How can an antibody cover greasy side chains while accommodating the charges beside them? Burying hydrocarbon pays, but stripping water from a charge costs. That is the problem posed by this site on a HigA family addiction module antidote protein from Acidobacteriota.

Target: MVMQEGNIQRRVRPTHPGAVLRHMLEELTTDERDQFATLTPKELAKRLGVPARAINELIHERRAMTADMAIRLSRVFKTTPDIWMNLQKAVDLWDAAQANKNQYAKLRPIAA

Starting antibody Fv: VH: EVQLQQSGPELVKPGASVKVSCKASGYTKGFSFYYWVKQNHGESLEWIAYINSFFSQTFYNQKFQGKATVTLDKSSSTAFMHLNSLTSEDSAVYYCARKRLNFIFWGQGTLVTVSA VL: QAVVTQESALTTSPGETVTLTCRSSTGAVAAGYEVNWVQEKPDHLFSGLIGVMNSRNPGVPARFSGSLTGDKAVLTITGAQTEDEAIYFCALDPGHEMVFGGGTKLTVL

This is the structural model for those sequences.
Amino acid sequence: MVMQEGNIQRRVRPTHPGAVLRHMLEELTTDERDQFATLTPKELAKRLGVPARAINELIHERRAMTADMAIRLSRVFKTTPDIWMNLQKAVDLWDAAQANKNQYAKLRPIAA
Amino acid sequence: EVQLQQSGPELVKPGASVKVSCKASGYTKGFSFYYWVKQNHGESLEWIAYINSFFSQTFYNQKFQGKATVTLDKSSSTAFMHLNSLTSEDSAVYYCARKRLNFIFWGQGTLVTVSA
Amino acid sequence: QAVVTQESALTTSPGETVTLTCRSSTGAVAAGYEVNWVQEKPDHLFSGLIGVMNSRNPGVPARFSGSLTGDKAVLTITGAQTEDEAIYFCALDPGHEMVFGGGTKLTVL
Repeated sequence: MVMQEGNIQRRVRPTHPGAVLRHMLEELTTDERDQFATLTPKELAKRLGVPARAINELIHERRAMTADMAIRLSRVFKTTPDIWMNLQKAVDLWDAAQANKNQYAKLRPIAA
Repeated sequence: EVQLQQSGPELVKPGASVKVSCKASGYTKGFSFYYWVKQNHGESLEWIAYINSFFSQTFYNQKFQGKATVTLDKSSSTAFMHLNSLTSEDSAVYYCARKRLNFIFWGQGTLVTVSA
Repeated sequence: QAVVTQESALTTSPGETVTLTCRSSTGAVAAGYEVNWVQEKPDHLFSGLIGVMNSRNPGVPARFSGSLTGDKAVLTITGAQTEDEAIYFCALDPGHEMVFGGGTKLTVL
């Protein structure tokens, strides 16, 4: 019997994309031997062309990852935007499922 | 300072596979990219692929789709490139390069020779 | 796929200023390309010189500088030295790929 991957993700809250970004920034904060070793939230905001508060709220998980931010981040970190949007999608589905489980359980499938 | 040490030369027969390693040492912490490059006949350079260190997300030159597979072992800071179904046209020197922010460092190269 | 074009060879003398160029067949380089310059010394391994935002790699002499003008990337060596004799490649990255030029062989006599 093959276990569904969705069941594993639904046992704990998926990692918010802001937490992922925070961990990436922690990896980029190093000593002075590297000319461009420090990439603070403020400096990242400058590179992205966004207010510093947008980054600070995102890394503290107070702001959702938007498509606009996902595209901006994908340019700077050379990722696809999908990696960011998929993280947010997982969080959104989890949070909705937890908050409204009883309401969703009342919904009935369309009869074939 | 980052140093990249690649695995030694490979002499293989047509149809075989080879796995080239690229171990980063020294200053290896941080988000980075590992690039793989082919040098043909000691002349032109072709980009094969890169992998980012945080997501292990890969991007391939279309020409090498299906030929090359790149991976990264984060715990050992070692990038790998697997070349399959080798032919004489795959004989070349293969380089890895590590890019962190604005800087790029190159490995010493790995000679792969495919001989009947 | 883009074709990246460099001068095949250039000759200079010690103390002279020399410029190497790098062009893309698909458009202006300044409009979003990530540009890297790499040195290949005779019988030797590759060394990164100039990277993103025209930054010099650690240990690269100040005589090496990069710039972008319209349709090309430029590597300038101000006051060339005999040890600068090498092959210089540019690599252009318009997105999730990298395209190398054919390399410029610089001779310093």

All structures and outcomes here are computed, and real binding may differ. Numbering is sequential along each chain. Binder residues are marked VH or VL; unmarked residues belong to the target.

Is VH K29D + VH G30A + VH Q57E + VL D93E harmful or helpful? VH Lys29 has no steady partner, VH Gly30 grazes Glu27, VH Gln57 hydrogen-bonds to Thr80, and VL Asp93 pairs with Lys78.

Prediction: Helpful, apparently; this becomes the current lead. Both glutamates preserve their predecessors' interactions, and VH Arg100 gains packing on Asp34. Such similar contacts leave the improvement largely unexplained.

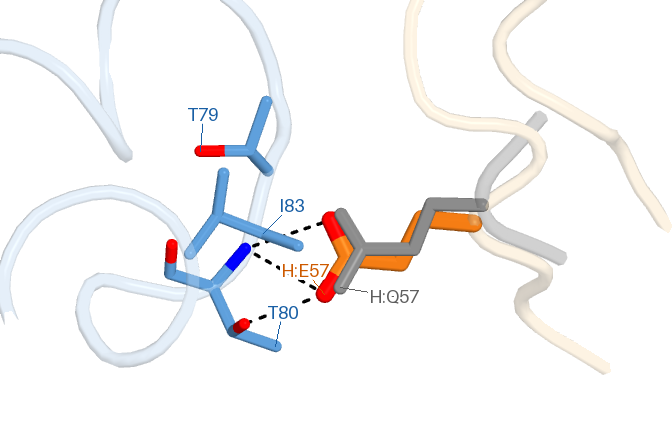
VH Q57E beside Thr79, Thr80 and Ile83, with the old side chain gray, the new orange and target residues blue. In every panel, a dashed line is a polar contact in that particular model; the text goes by what most predictions agree on, which may be fewer bonds.

Would VH Y27W + VH F31L + VH F55S + VH F59D outcompete the current lead? VH Tyr27 touches Arg33, VH Phe31 covers Met24, Leu28 and Phe77, and VH Phe59 rests on Thr79 and Thr80. VH Phe55 contacts Val20, Met24, Thr79, Ile83 and Trp84.

Prediction: No, plausibly it would lose badly. VH Ser55 retains only Thr79 and Ile83, VH Leu31 loses Leu28, and VH Asp59 disengages. Lost hydrophobic burial is a likely cause.

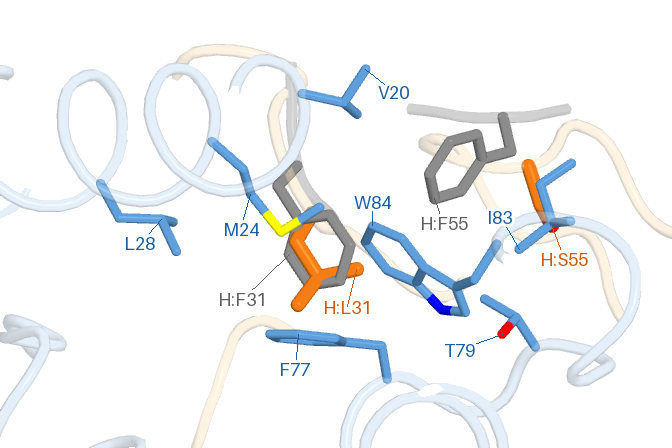
VH F55S + VH F31L among Val20, Met24, Leu28, Phe77, Ile83 and Trp84.

Does VH Y50H + VH F55D strengthen or weaken the complex? VH Tyr50 lies against Lys78, and VH Phe55 fills the hydrophobic patch around Trp84.

Prediction: Weakens it greatly. No reliable binding arrangement emerges, so new contacts cannot be read. Burying a carboxylate in that patch would probably be costly.

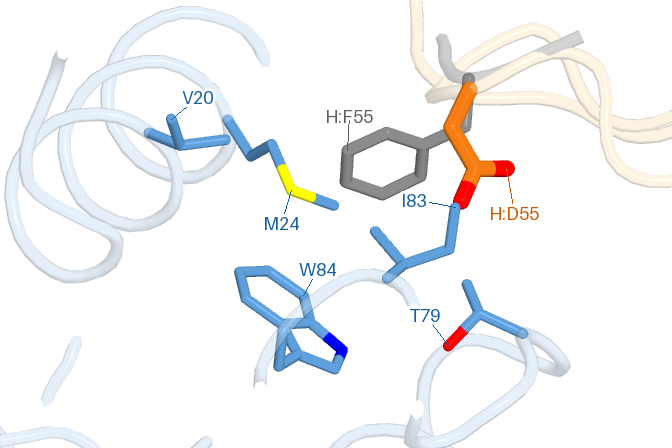
VH F55D, overlaid on the earlier pose, near Val20, Met24, Ile83 and Trp84.

Is VH K99Q + VH N102D harmful or helpful? VH Lys99 sits near the similarly charged Lys78, while VH Asn102 brushes Ala37.

Prediction: Helpful, apparently, and both mutations carry forward. VH Gln99 hydrogen-bonds to Lys78, and VH Asp102 forms a salt bridge with Arg47. Removing a repulsion and adding an attraction could each contribute.

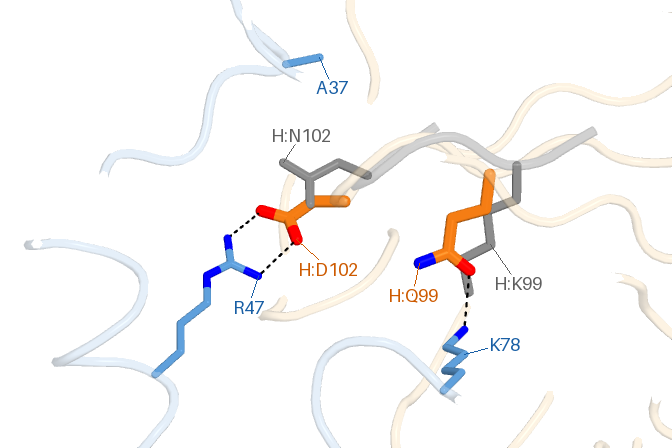
VH N102D + VH K99Q with Ala37, Arg47 and Lys78.

Would VH A30Q + VH F59L + VH F103G + VL H96Y beat the current lead? VH Ala30 grazes Glu27, VH Phe59 covers Thr79 and Thr80, and VH Phe103 meets Phe36. VL His96 touches Lys78 and hydrogen-bonds to Thr79's backbone.

Prediction: No, plausibly it would fall far behind. VH Gln30 reaches Asp31 and VL Tyr96 shifts to Ser74 and Arg75, but VH Leu59 makes only glancing contact and VH Gly103 none. The new interactions seem poor compensation for the missing rings.

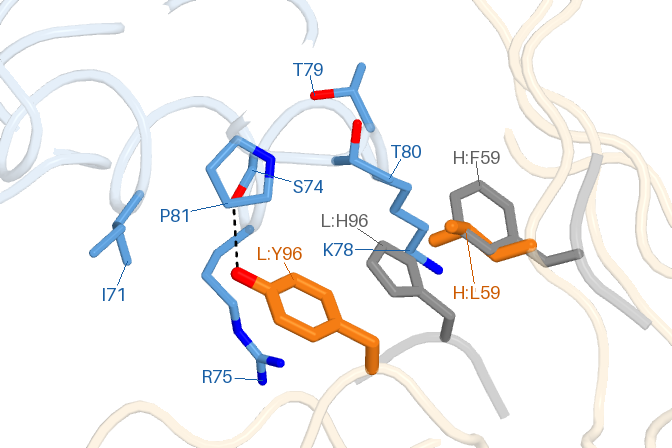
VL H96Y + VH F59L near Ser74, Arg75, Lys78, Thr79 and Thr80.

Does VH Y50E + VL M53Q strengthen or weaken the complex? VH Tyr50 flanks Lys78, and VL Met53 skims Arg47.

Prediction: Weakens it. VH Glu50 scarcely reaches Lys78, and VL Gln53 still only skims Arg47. An opposite charge may be no substitute for a ring against lysine's hydrocarbon stem.

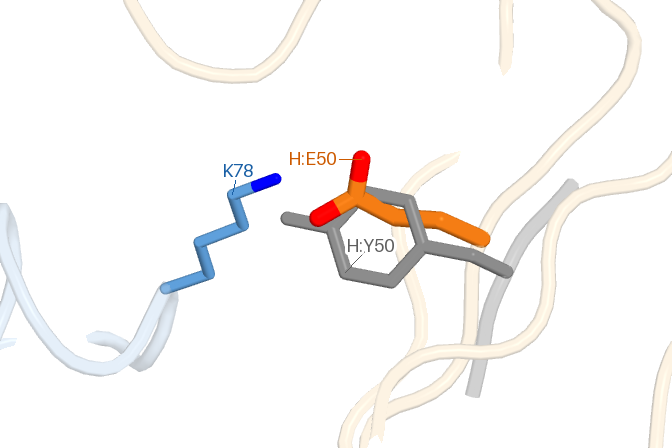
VH Y50E beside Lys78.

Is VH Y27H + VH D29V harmful or helpful? VH Tyr27 now leans on Asp34, and VH Asp29 brushes Glu27.

Prediction: Neither, apparently, so the current lead stays. VH His27 grazes Arg33 and VH Val29 grazes Glu27. This edge of the interface seems tolerant.

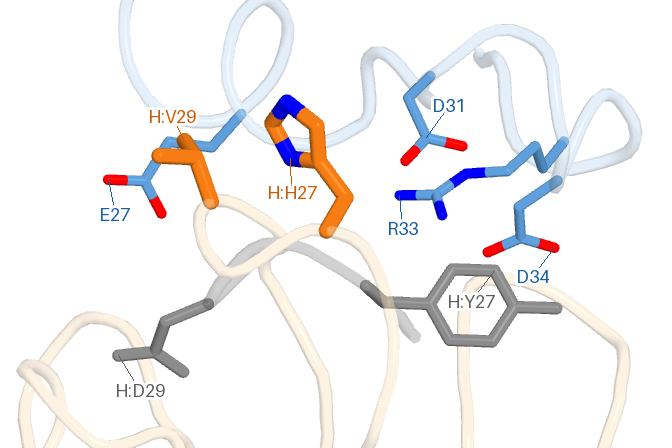
VH Y27H + VH D29V near Glu27, Asp31, Arg33 and Asp34.

Would VH F33V + VH R100I outcompete the current lead? VH Phe33 touches Phe77 and Lys78. VH Arg100 salt-bridges Asp34 and hydrogen-bonds to the backbone of Glu27 and Leu28.

Prediction: Yes, plausibly it would, and it takes over. VH Val33 keeps Lys78, while VH Ile100 settles on Phe36. VH Tyr27 now hydrogen-bonds to Asp34, and VH Asn52 to Lys78's backbone. Hydrophobic packing and these rearranged bonds may outweigh a salt bridge that is expensive to dehydrate.

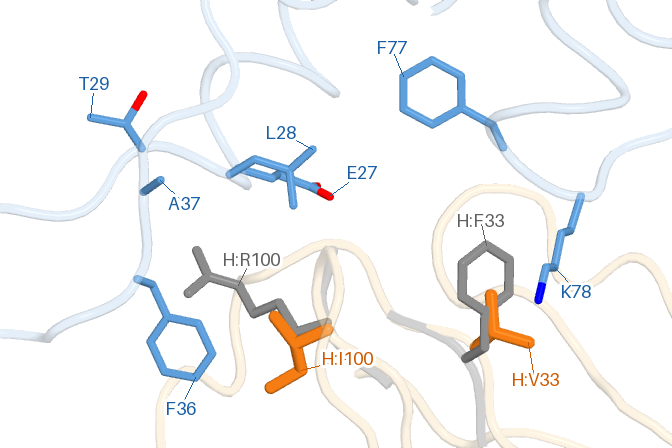
VH R100I + VH F33V with Glu27, Leu28, Phe36, Phe77 and Lys78.

Does VL E34Q + VL P58N strengthen or weaken the complex? VL Glu34 salt-bridges Lys78; VL Pro58 lacks a steady partner.

Prediction: Does neither, and the mutations are dropped. VL Gln34 hydrogen-bonds to Lys78, and VL Asn58 to Gln35. A neutral partner may suffice while VL Glu93 supplies charge, or a gain may mask a loss.

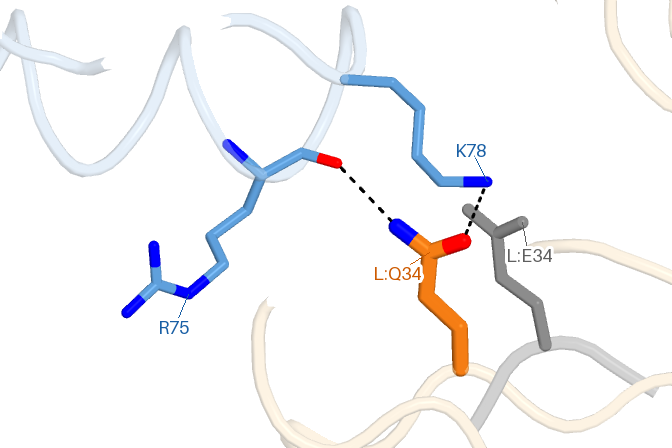
VL E34Q near Arg75 and Lys78.

Is VH Y50D + VH F105L harmful or helpful? VH Tyr50 still presses against Lys78, while VH Phe105 makes no consistent contact.

Prediction: Harmful, apparently. VH Asp50 does salt-bridge Lys78, but the hydrogen bond from VH Gln99 disappears, and VH Leu105 remains unengaged. Again the ring seems worth more than another acid, though neither mutation is tested alone.

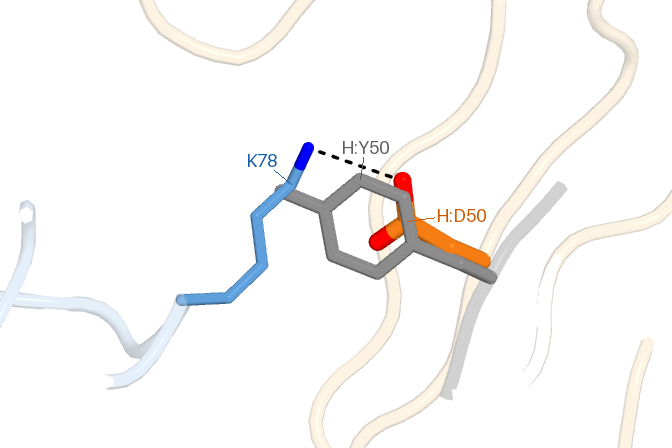
VH Y50D beside Lys78.

Would VH F31R + VH F55Y displace the current lead? VH Phe31 covers Met24, Leu28 and Phe77, next to the patch that VH Phe55 occupies.

Prediction: No, plausibly it would lose by a wide margin. VH Arg31 trades Met24 for Leu39, bringing charge among nonpolar groups. VH Tyr55 keeps only Ile83, suggesting that even an added hydroxyl may fit poorly.

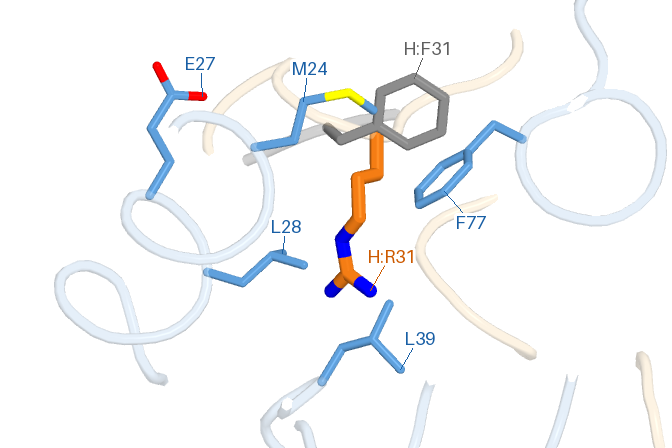
VH F31R among Met24, Glu27, Leu28, Leu39 and Phe77.

Does VH L101P + VH F103Y strengthen or weaken the complex? VH Leu101 contacts Phe36 and Leu39, and VH Phe103 also meets Phe36.

Prediction: Weakens it. VH Tyr103 holds on to Phe36, but VH Pro101 shifts to Leu28, and VH Tyr27 loses its hydrogen bond to Asp34. Proline may lack leucine's reach or distort this loop.

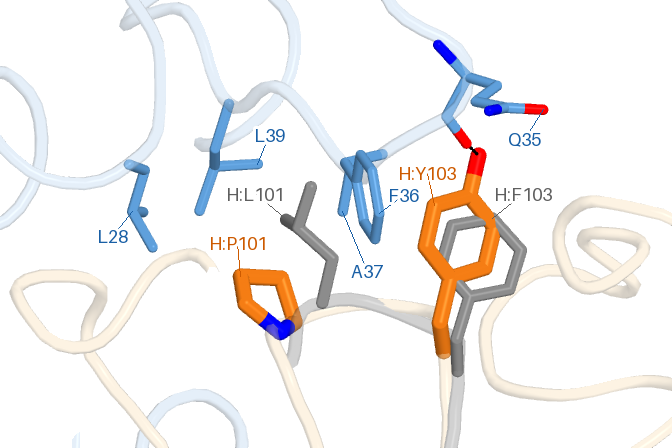
VH L101P + VH F103Y with Leu28, Phe36 and Leu39.

Is VH F31P + VH F54P harmful or helpful? VH Phe31 lies on Met24, Leu28 and Phe77; VH Phe54 spans Val20, His23, Met24 and Glu27.

Prediction: Helpful, apparently; this becomes the current lead. VH Pro31 keeps Met24 and Leu28, and VH Pro54 keeps Met24. Contacts shrink, so they do not explain the gain. Perhaps the prolines hold their loops in a suitable shape.

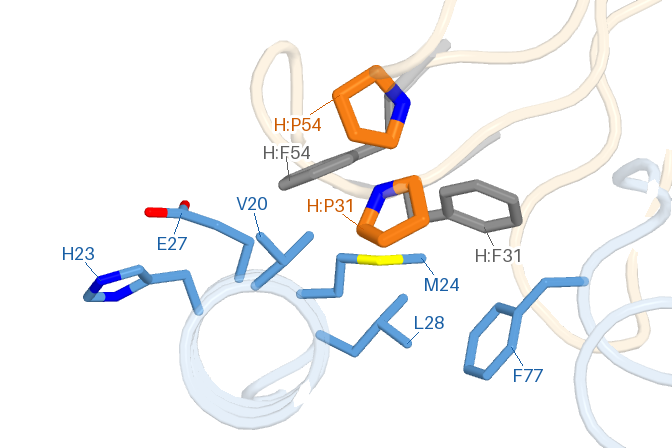
VH F31P + VH F54P near Val20, His23, Met24, Glu27, Leu28 and Phe77.

Would VH T58S + VL G95N outcompete the current lead? Neither VH Thr58 nor VL Gly95 steadily touches the target.

Prediction: Plausibly not; they look evenly matched, and the current lead stands. The replacements also make no lasting contact, which probably explains the tie.

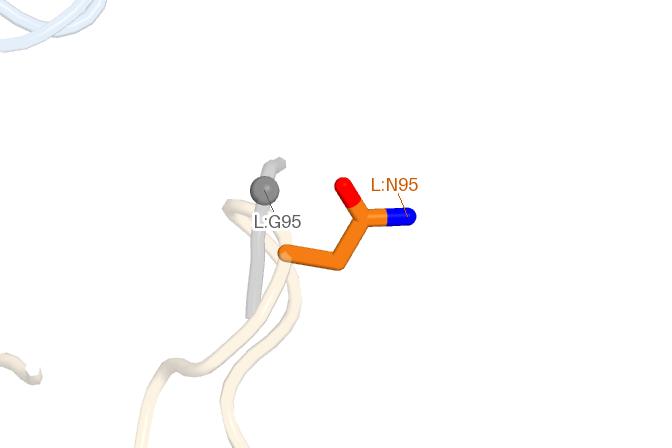
VL G95N, with no target residue close enough to draw.

Does VL A31E + VL S55K strengthen or weaken the complex? VL Ala31 and VL Ser55 have no regular target partners.

Prediction: Does neither, so neither is kept. VL Glu31 finds no partner, while VL Lys55 approaches the positive Arg47. Water may screen that repulsion.

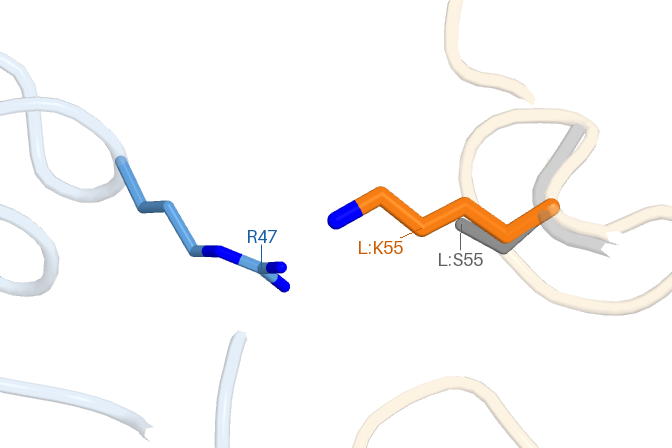
VL S55K near Arg47.

Is VH A30R + VH P54M + VH F55E + VL E93Q harmful or helpful? VH Ala30 grazes Glu27 and Leu28, VH Pro54 touches Met24, VH Phe55 fills its hydrophobic patch, and VL Glu93 pairs with Lys78.

Prediction: Harmful, apparently, and severely so. The complex has no dependable modelled arrangement. An acid in the hydrophobic patch is again a suspect, though the other mutations may share responsibility.

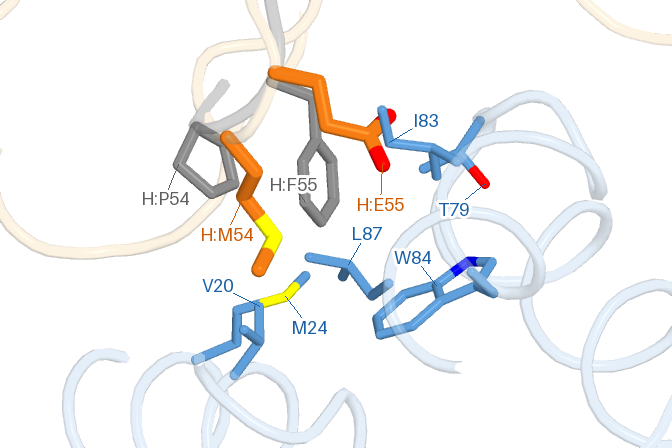
VH F55E + VH P54M, overlaid on the earlier pose, near Val20, Met24, Ile83, Trp84 and Leu87.

The best design overall is the one that introduces VH F31P + VH F54P, retaining the mutations of the earlier leads. It is predicted to be far better than the start, with a confidently modelled interface.

Final design: VH: EVQLQQSGPELVKPGASVKVSCKASGYTDAPSVYYWVKQNHGESLEWIAYINSPFSETFYNQKFQGKATVTLDKSSSTAFMHLNSLTSEDSAVYYCARQILDFIFWGQGTLVTVSA VL: QAVVTQESALTTSPGETVTLTCRSSTGAVAAGYEVNWVQEKPDHLFSGLIGVMNSRNPGVPARFSGSLTGDKAVLTITGAQTEDEAIYFCALEPGHEMVFGGGTKLTVL

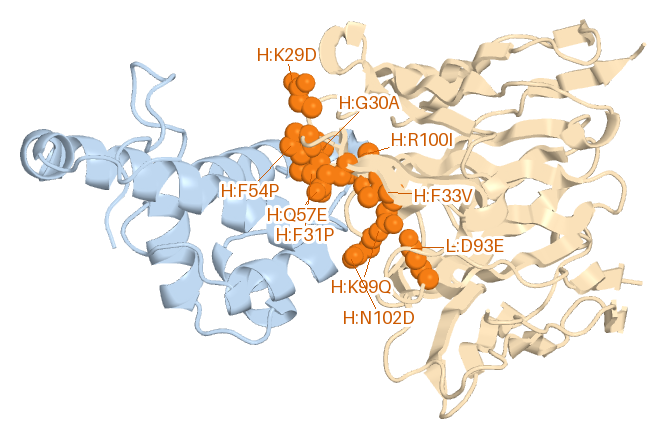
The final complex, target pale blue and binder pale orange, with side chains that differ from the start as orange spheres.

So what does this target want? The predictions favor phenylalanine at VH 55, against Val20, Met24, Thr79, Ile83 and Trp84. Every design replacing it fares far worse, although always with other mutations present. Nearby, compact prolines at VH 31 and VH 54 suit the surface around Met24.

Around Lys78, they favor a ring at VH Tyr50, hydrogen bonds from VH Tyr35, VH Asn52 and VH Gln99, and acidic partners at VL Glu93 and VL Glu34, the latter apparently negotiable. VH Glu57 and VH Phe59 hold Thr80. Phe36 and Leu39 call for nonpolar side chains, supplied by VH Ile100, VH Leu101 and VH Phe103, while Arg47 suits an acid at VH 102.

The predictions argue against polar or charged groups in the hydrophobic patch, positive charge beside Lys78, and trading the ring at VH 50 for an extra salt bridge.